Researcher: The target is a CDC27 family protein from Campylobacter, possibly just one domain of it, and the site is a largely helical surface. The binder is a nanobody, numbered sequentially along its chain rather than by an antibody scheme.

Target: MKVDKNSLEEKFYASNDILYSLKLAQNAYDNRRYDEAIKWALISNEIDKDSAKSWIIFAKANYKKGNKQDALIALENFNSRVSNPEVIATIKQMKNGDLR

Starting nanobody: QVQLQESGGGSVQAGGSLRLSCVASGSSSIIYRMDWYRQAPGKQRELVAGIAIDRRTKYGDFVKGRFTISRDNAKNTVYLQMDSLKPEDTAVYYCAAEVLNSRGEWDEYWGHGTQVTVSS

In silico complex, binder last:
Amino acid sequence: MKVDKNSLEEKFYASNDILYSLKLAQNAYDNRRYDEAIKWALISNEIDKDSAKSWIIFAKANYKKGNKQDALIALENFNSRVSNPEVIATIKQMKNGDLR
Amino acid sequence: QVQLQESGGGSVQAGGSLRLSCVASGSSSIIYRMDWYRQAPGKQRELVAGIAIDRRTKYGDFVKGRFTISRDNAKNTVYLQMDSLKPEDTAVYYCAAEVLNSRGEWDEYWGHGTQVTVSS
């Protein structure tokens, strides 16, 4: 099923549900719109400051923008507060240069 | 480094209006939220209004619909339209910005403030 960005934004503003802001962040990342991905990740962090998904998207988008060391630091700091297997795997991908 | 510059303060009679502006400059970081705070002599600094990157707004309870915050992303500027001013609104008004840097750390920046004085 294809993502309709405008429909997701309408659903988000109607509900303030992190599900929609995370989908918007992921969609932006997948389409290489990294500043937009960071924006939606920040919005998701305001709703849930401990969301691993939002921190992963935030860090990956910064990595893709060339802020590779800062992205790694962001995830390592998050992982020290909230250990998460996806975050650990993402850290390893960043260190190995395998990040998709 | 974000630099914030307030303008538009001054003296007005009770019932009057003022429009404050805050221009942000010098940042390549994404500014998450820009807020107006105020501080009267002998009082704690308090939130007047805030506007987030998604344009959601927040107001202090004392505002009661009298003030309106807005944002011009092209000019990196926020505005505070202040209507139906009361003497108790007399304070220094500060612009503040919250930035999440690329390391995932929150930075907070403050302007120097602009005086608003409302006479009876």

Modeller: Every structure and binding effect I describe is computed, not measured.

Researcher: Would the nanobody bind better or worse after I30N, in CDR1?

Modeller: Worse, the prediction says. The starting design has no reliable placement on the target, and trading this hydrophobic side chain for a small amide does not supply one. The starting design stays as the incumbent, the best so far.

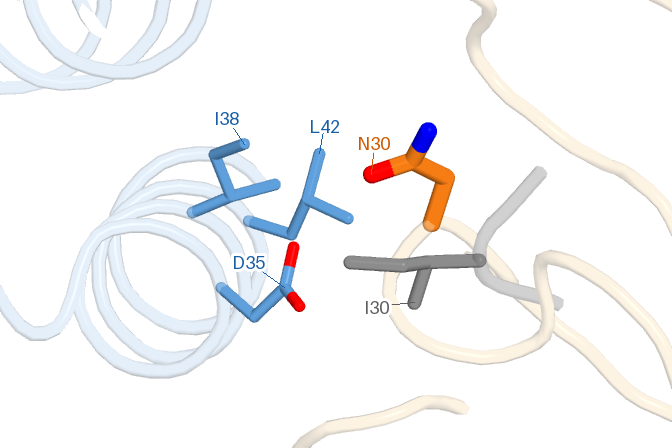
I30N near target D35, I38 and L42, with the old side chain gray, the new one orange and target residues blue, as in all the close-ups. Dashes in these pictures mark polar contacts in a single prediction; the discussion ignores those that don't recur across predictions.

Researcher: What would you expect from S102T, in CDR3?

Modeller: Expect roughly unchanged binding. A pose does emerge, with T102 against the target's N62, N67 and D70 and hydrogen-bonded to D70. That brings no overall gain, so the substitution is not kept.

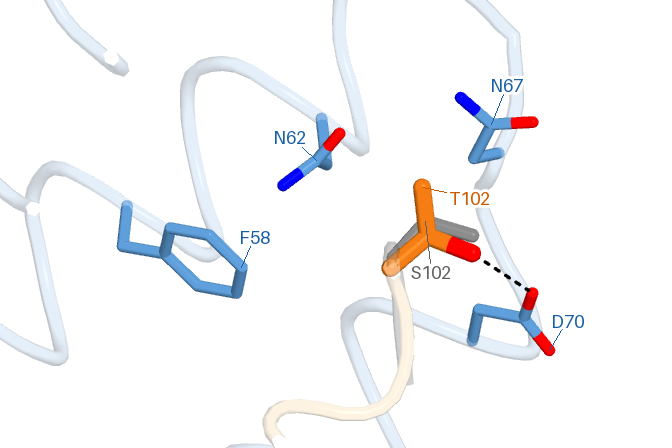
S102T with target F58, N62, N67 and D70.

Researcher: Does G104S, also in CDR3, make the nanobody stick better?

Modeller: No, predicted binding gets worse. Glycine allows backbone shapes that serine resists, which may matter in this loop, but neither version settles on the target well enough to tell. G104 stays.

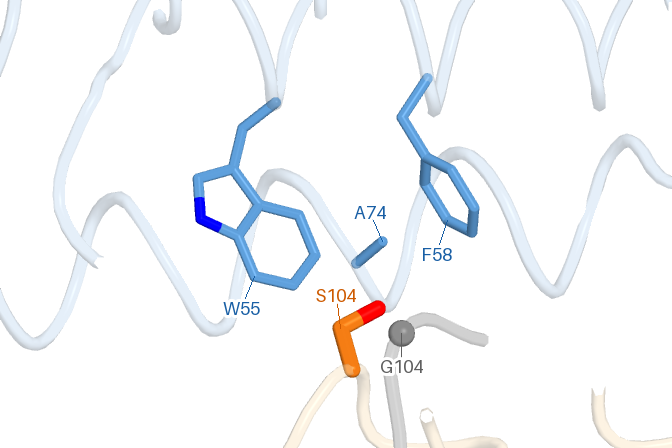
G104S with target W55, F58 and A74.

Researcher: Up, down or flat: binding after R56Y, in CDR2?

Modeller: Down, as modelled. A flexible, positively charged side chain gives way to a neutral ring. The placement is uncertain before and after, so no contact explains the drop. R56 stays.

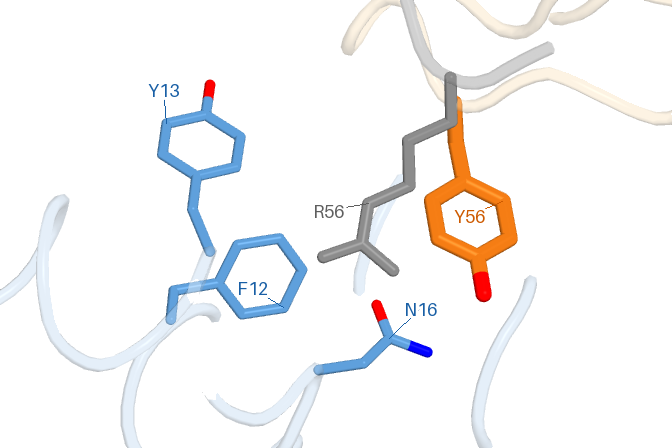
R56Y with target F12, Y13 and N16.

Researcher: With R103V, in CDR3, is binding tightened or loosened?

Modeller: Loosened, by the look of the prediction. Valine has neither the reach nor the charge of arginine, but without a trustworthy pose I cannot say whether either matters. The incumbent stands.

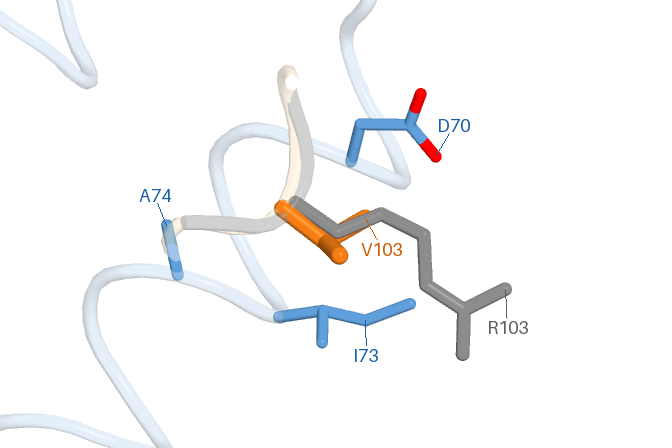
R103V with target D70, I73 and A74.

Researcher: Back in CDR1, better or worse after I30Y?

Modeller: Better, according to the prediction. The nanobody now takes up a defined position, with Y30 lying against the target's I38 and L42 and hydrogen-bonding to D35. A broad ring with a hydroxyl tip plausibly suits a hydrophobic patch with a polar rim. This design becomes the incumbent.

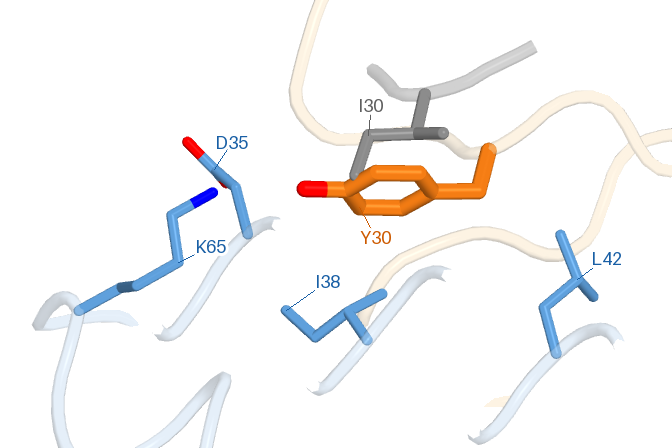
I30Y with target D35, I38, L42 and K65.

Researcher: What would you expect from I31W, next door?

Modeller: Expect about the same binding. Neither isoleucine nor tryptophan makes lasting contact with the target, so the larger ring seems to have nothing to cover. I31 is retained.

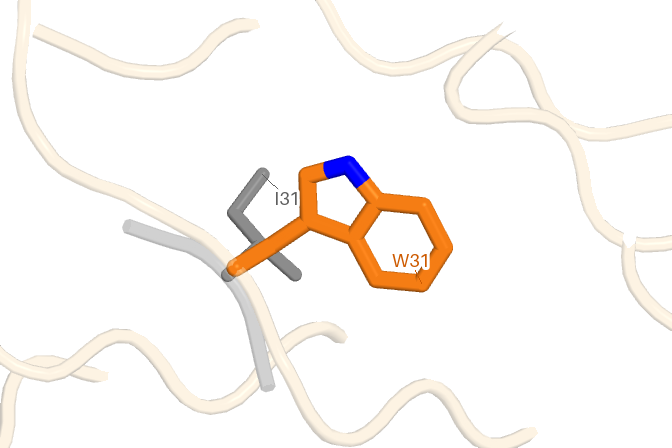
I31W, with no target residue close enough to draw.

Researcher: Does Y30Q improve the nanobody's hold?

Modeller: No, predicted binding becomes far worse. Y30 bonds to the target's D35 and covers I38 and L42, whereas with glutamine the whole pose becomes unreliable. An amide can still form hydrogen bonds, so together with I30N this suggests that the position needs hydrophobic surface. Y30 stays.

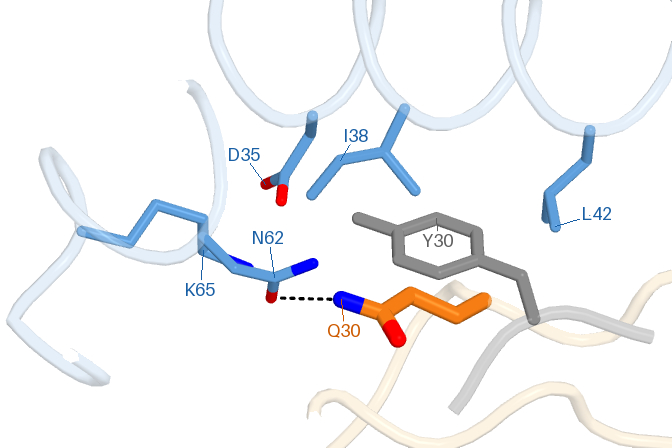
Y30Q with target D35, I38, L42, N62 and K65.

Researcher: Up, down or flat after Y32G, also in CDR1?

Modeller: Flat, as computed. Y32 rests against the target's L42 and E46 and hydrogen-bonds to E46, while glycine only grazes E46. However, the backbone of nanobody R33 gains a hydrogen bond to E46, which may offset the missing ring. The incumbent keeps Y32.

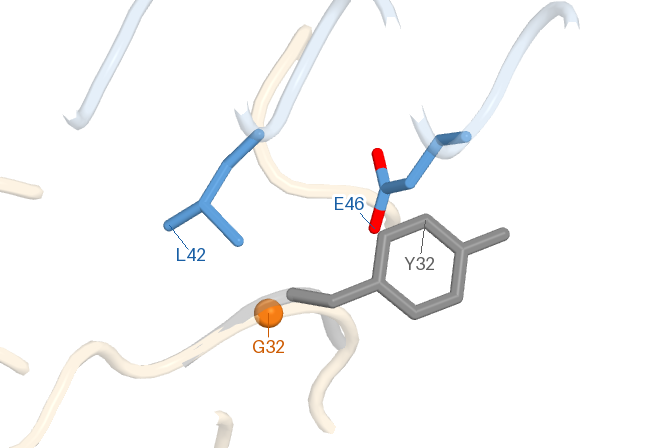
Y32G with target L42 and E46.

Researcher: Is binding tightened or loosened by R55T, in CDR2?

Modeller: Seemingly neither, in the model. R55 hydrogen-bonds to the target's Y13, and the shorter threonine loses touch with the target. That bond apparently contributes little, as is common for flexible side chains exposed to water. The substitution is dropped.

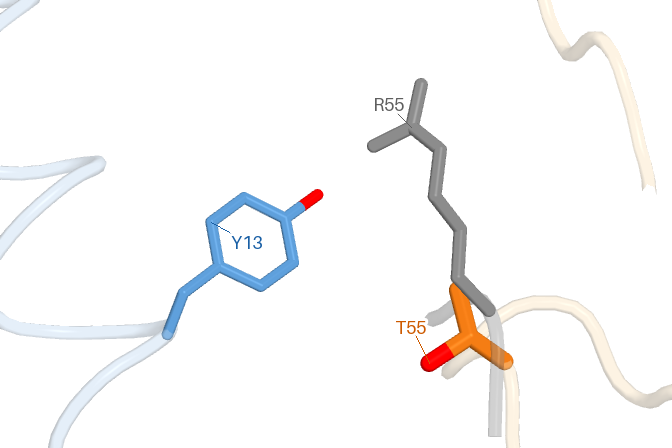
R55T with target Y13.

Researcher: Better or worse after I53Y, in the same loop?

Modeller: Worse, the model suggests. I53 nestles against the target's K39 and I43, and with tyrosine the nanobody no longer docks convincingly. I infer that this spot fits a compact hydrophobic side chain and lacks room for the ring. I53 stays.

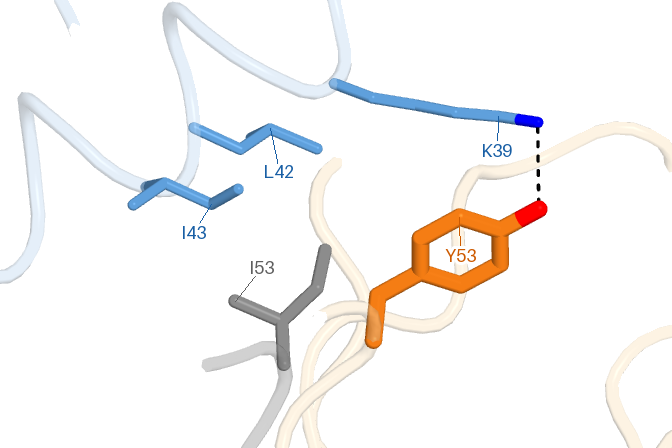
I53Y with target K39, L42 and I43.

Researcher: What would you expect from G104A?

Modeller: Expect weaker binding, likely. G104 just brushes the target's W55, F58 and A74, and adding a single methyl group leaves the pose uncertain. Serine also fared worse, so the loop probably needs glycine's small size or its backbone freedom. G104 remains.

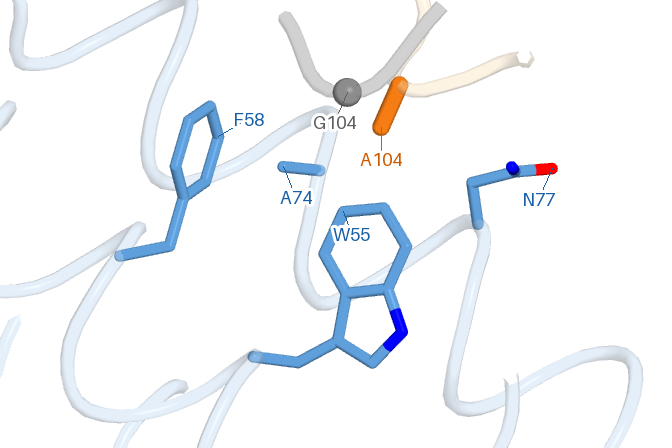
G104A with target W55, F58, A74 and N77.

Researcher: Does S102T make the nanobody stick better now that it carries Y30?

Modeller: Yes, it improves predicted binding. Threonine preserves serine's hydrogen bond to the target's D70 and adds packing against N67 and D70. Nanobody Y30 also changes partners, giving up its bond to D35 while meeting F58 and N62 and hydrogen-bonding to N62. The same substitution was neutral in the starting design, so its value seems to depend on Y30. This is the new incumbent.

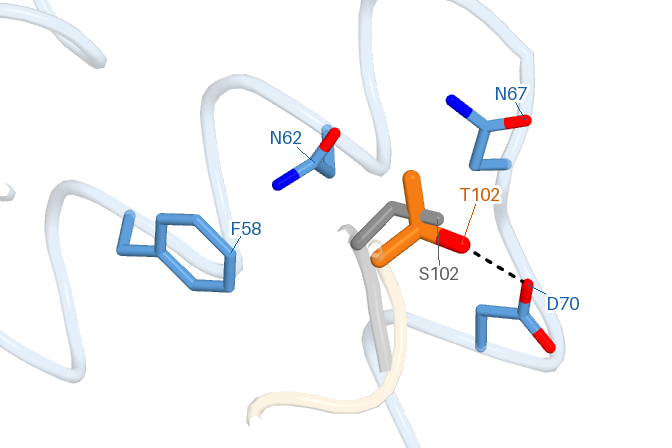
S102T with target F58, N62, N67 and D70.

Researcher: Up, down or flat with S28N, in CDR1?

Modeller: Up, by prediction. Serine has no persistent partner on the target, whereas asparagine lightly touches N67, and nanobody Y32 gains contact with the target's I43. These small changes may reflect a better-seated loop, though they hardly prove it. N28 joins Y30 and T102 in the incumbent.

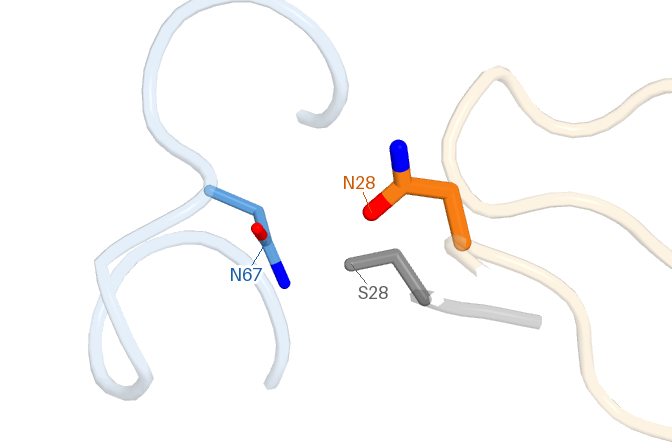
S28N with target N67.

Researcher: With Y30M, is binding tightened or loosened?

Modeller: Loosened, going by the model. In the incumbent, Y30 spans the target's I38, L42, F58 and N62, with hydrogen bonds to N62 and K65. Methionine lies against D35, I38 and L42 but loses the rest. Nanobody Y32 also leaves target I43, and nanobody D54 loses its hydrogen bond to target Y13. Hydrophobic character alone appears insufficient, and the ring and hydroxyl together may steady the wider interface. Y30 stays.

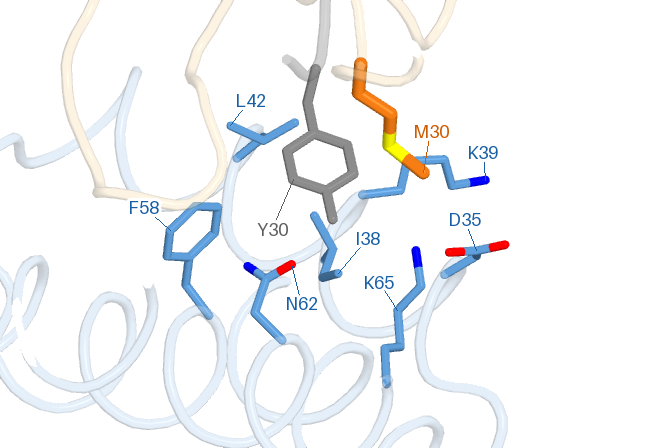
Y30M with target D35, I38, K39, L42, F58, N62 and K65.

Researcher: Would binding be better or worse after N101S, in CDR3?

Modeller: Better, as predicted. Asparagine and serine both only skim the target's F58, so the contacts do not explain the gain. The smaller residue might suit the loop's shape, but that is a guess. S101 is carried into the incumbent.

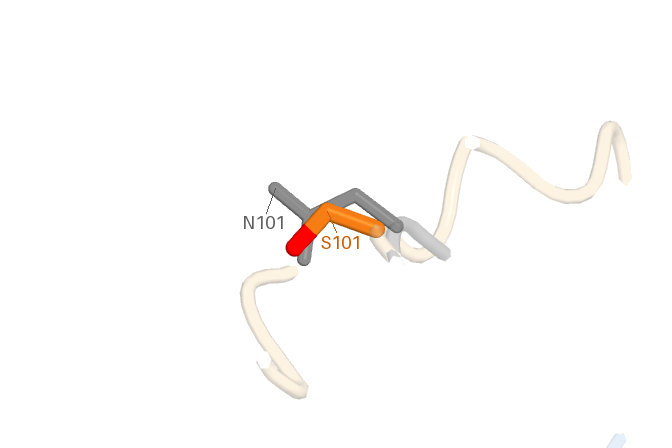
N101S, with no target residue close enough to draw.

Researcher: What would you expect from V99T, in the same loop?

Modeller: Expect little change in binding. The two side chains are similar in shape, and neither engages the target consistently. Elsewhere, nanobody R33 gains a salt bridge to target E46 and nanobody W106 meets target K49, while Y32 slips off target I43. Those shifts may cancel out. V99 is retained.

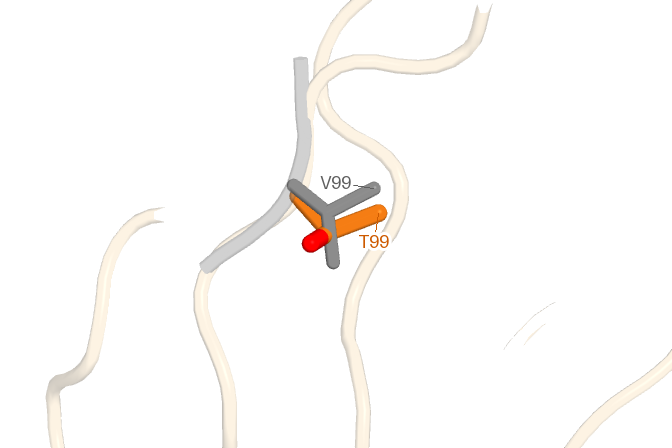
V99T, with no target residue close enough to draw.

Researcher: Does R103I make it stick better?

Modeller: No, predicted binding stays roughly where it was. R103 lies along the target's D70 and I73 and forms a salt bridge with D70. Isoleucine keeps the packing without the bridge, so the charge seems dispensable here. Valine did fare worse, but it is smaller and was placed in the starting design, so the cases are not directly comparable. R103 stays.

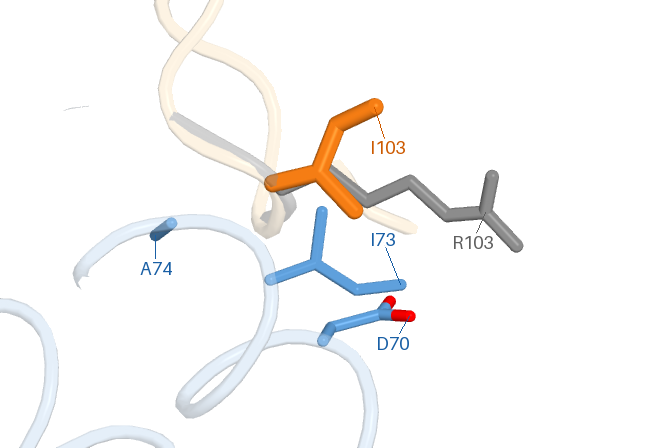
R103I with target D70, I73 and A74.

Researcher: Up, down or flat after T102V?

Modeller: Down, in the prediction. Valine has nearly threonine's shape and still contacts the target's D70, but it cannot make the hydrogen bond. That points to the hydroxyl, which serine also offers, as the important feature, with threonine's methyl a useful addition once Y30 is present. T102 stays.

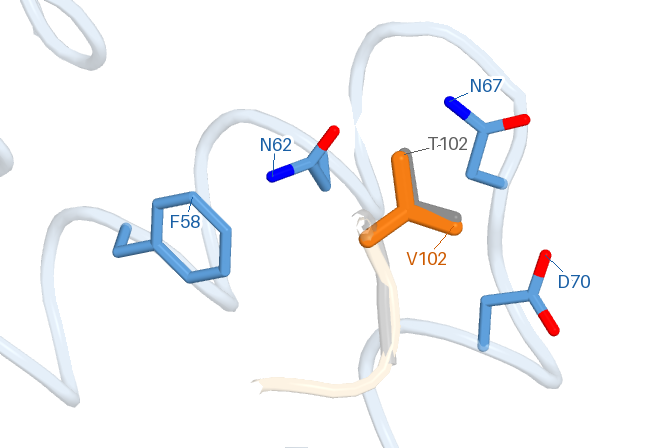
T102V with target F58, N62, N67 and D70.

Researcher: Which design comes out best overall?

Modeller: The one carrying S28N, I30Y, N101S and S102T. It is predicted to bind far better than the starting nanobody, although confidence in its interface is only moderate.

Final nanobody: QVQLQESGGGSVQAGGSLRLSCVASGSNSYIYRMDWYRQAPGKQRELVAGIAIDRRTKYGDFVKGRFTISRDNAKNTVYLQMDSLKPEDTAVYYCAAEVLSTRGEWDEYWGHGTQVTVSS

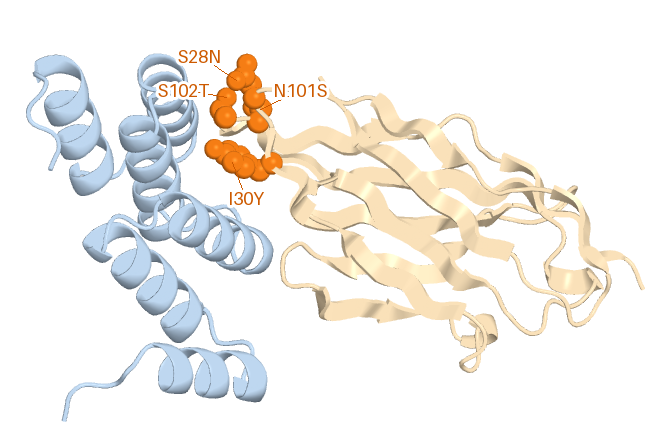
The whole final complex, with the target pale blue, the nanobody pale orange and the side chains that differ from the start as orange spheres.

Researcher: What does this target want from a binder?

Modeller: The predictions favor covering its hydrophobic helical surface while hydrogen-bonding to nearby polar residues. The clearest preference is tyrosine at nanobody position 30, against the target's I38, L42 and F58 and bonded to N62. They also favor compact isoleucine at 53 against target K39 and I43, threonine at 102 offering a hydroxyl to target D70, and glycine at 104. Asparagine at 28 and serine at 101 help for less obvious reasons.

In CDR2, nanobody D54 hydrogen-bonds to target Y13, while R56 lies against F12 and Y13 and bonds to N16. In CDR3, nanobody L100 covers target L42, W55 and F58, E98 pairs with target K49, and W106 bonds to target N45. Of these, only R56 was varied, so their importance is largely inferred from the structure.

Some contacts look negotiable, since removing Y32's ring, R55's hydrogen bond or R103's salt bridge individually leaves predicted binding about the same. The changes at 31 and 99, which stay clear of the target, gain nothing. What the predictions advise against is an amide or methionine at 30, tyrosine at 53 or 56, valine at 102 and possibly 103, and even a small side chain at 104.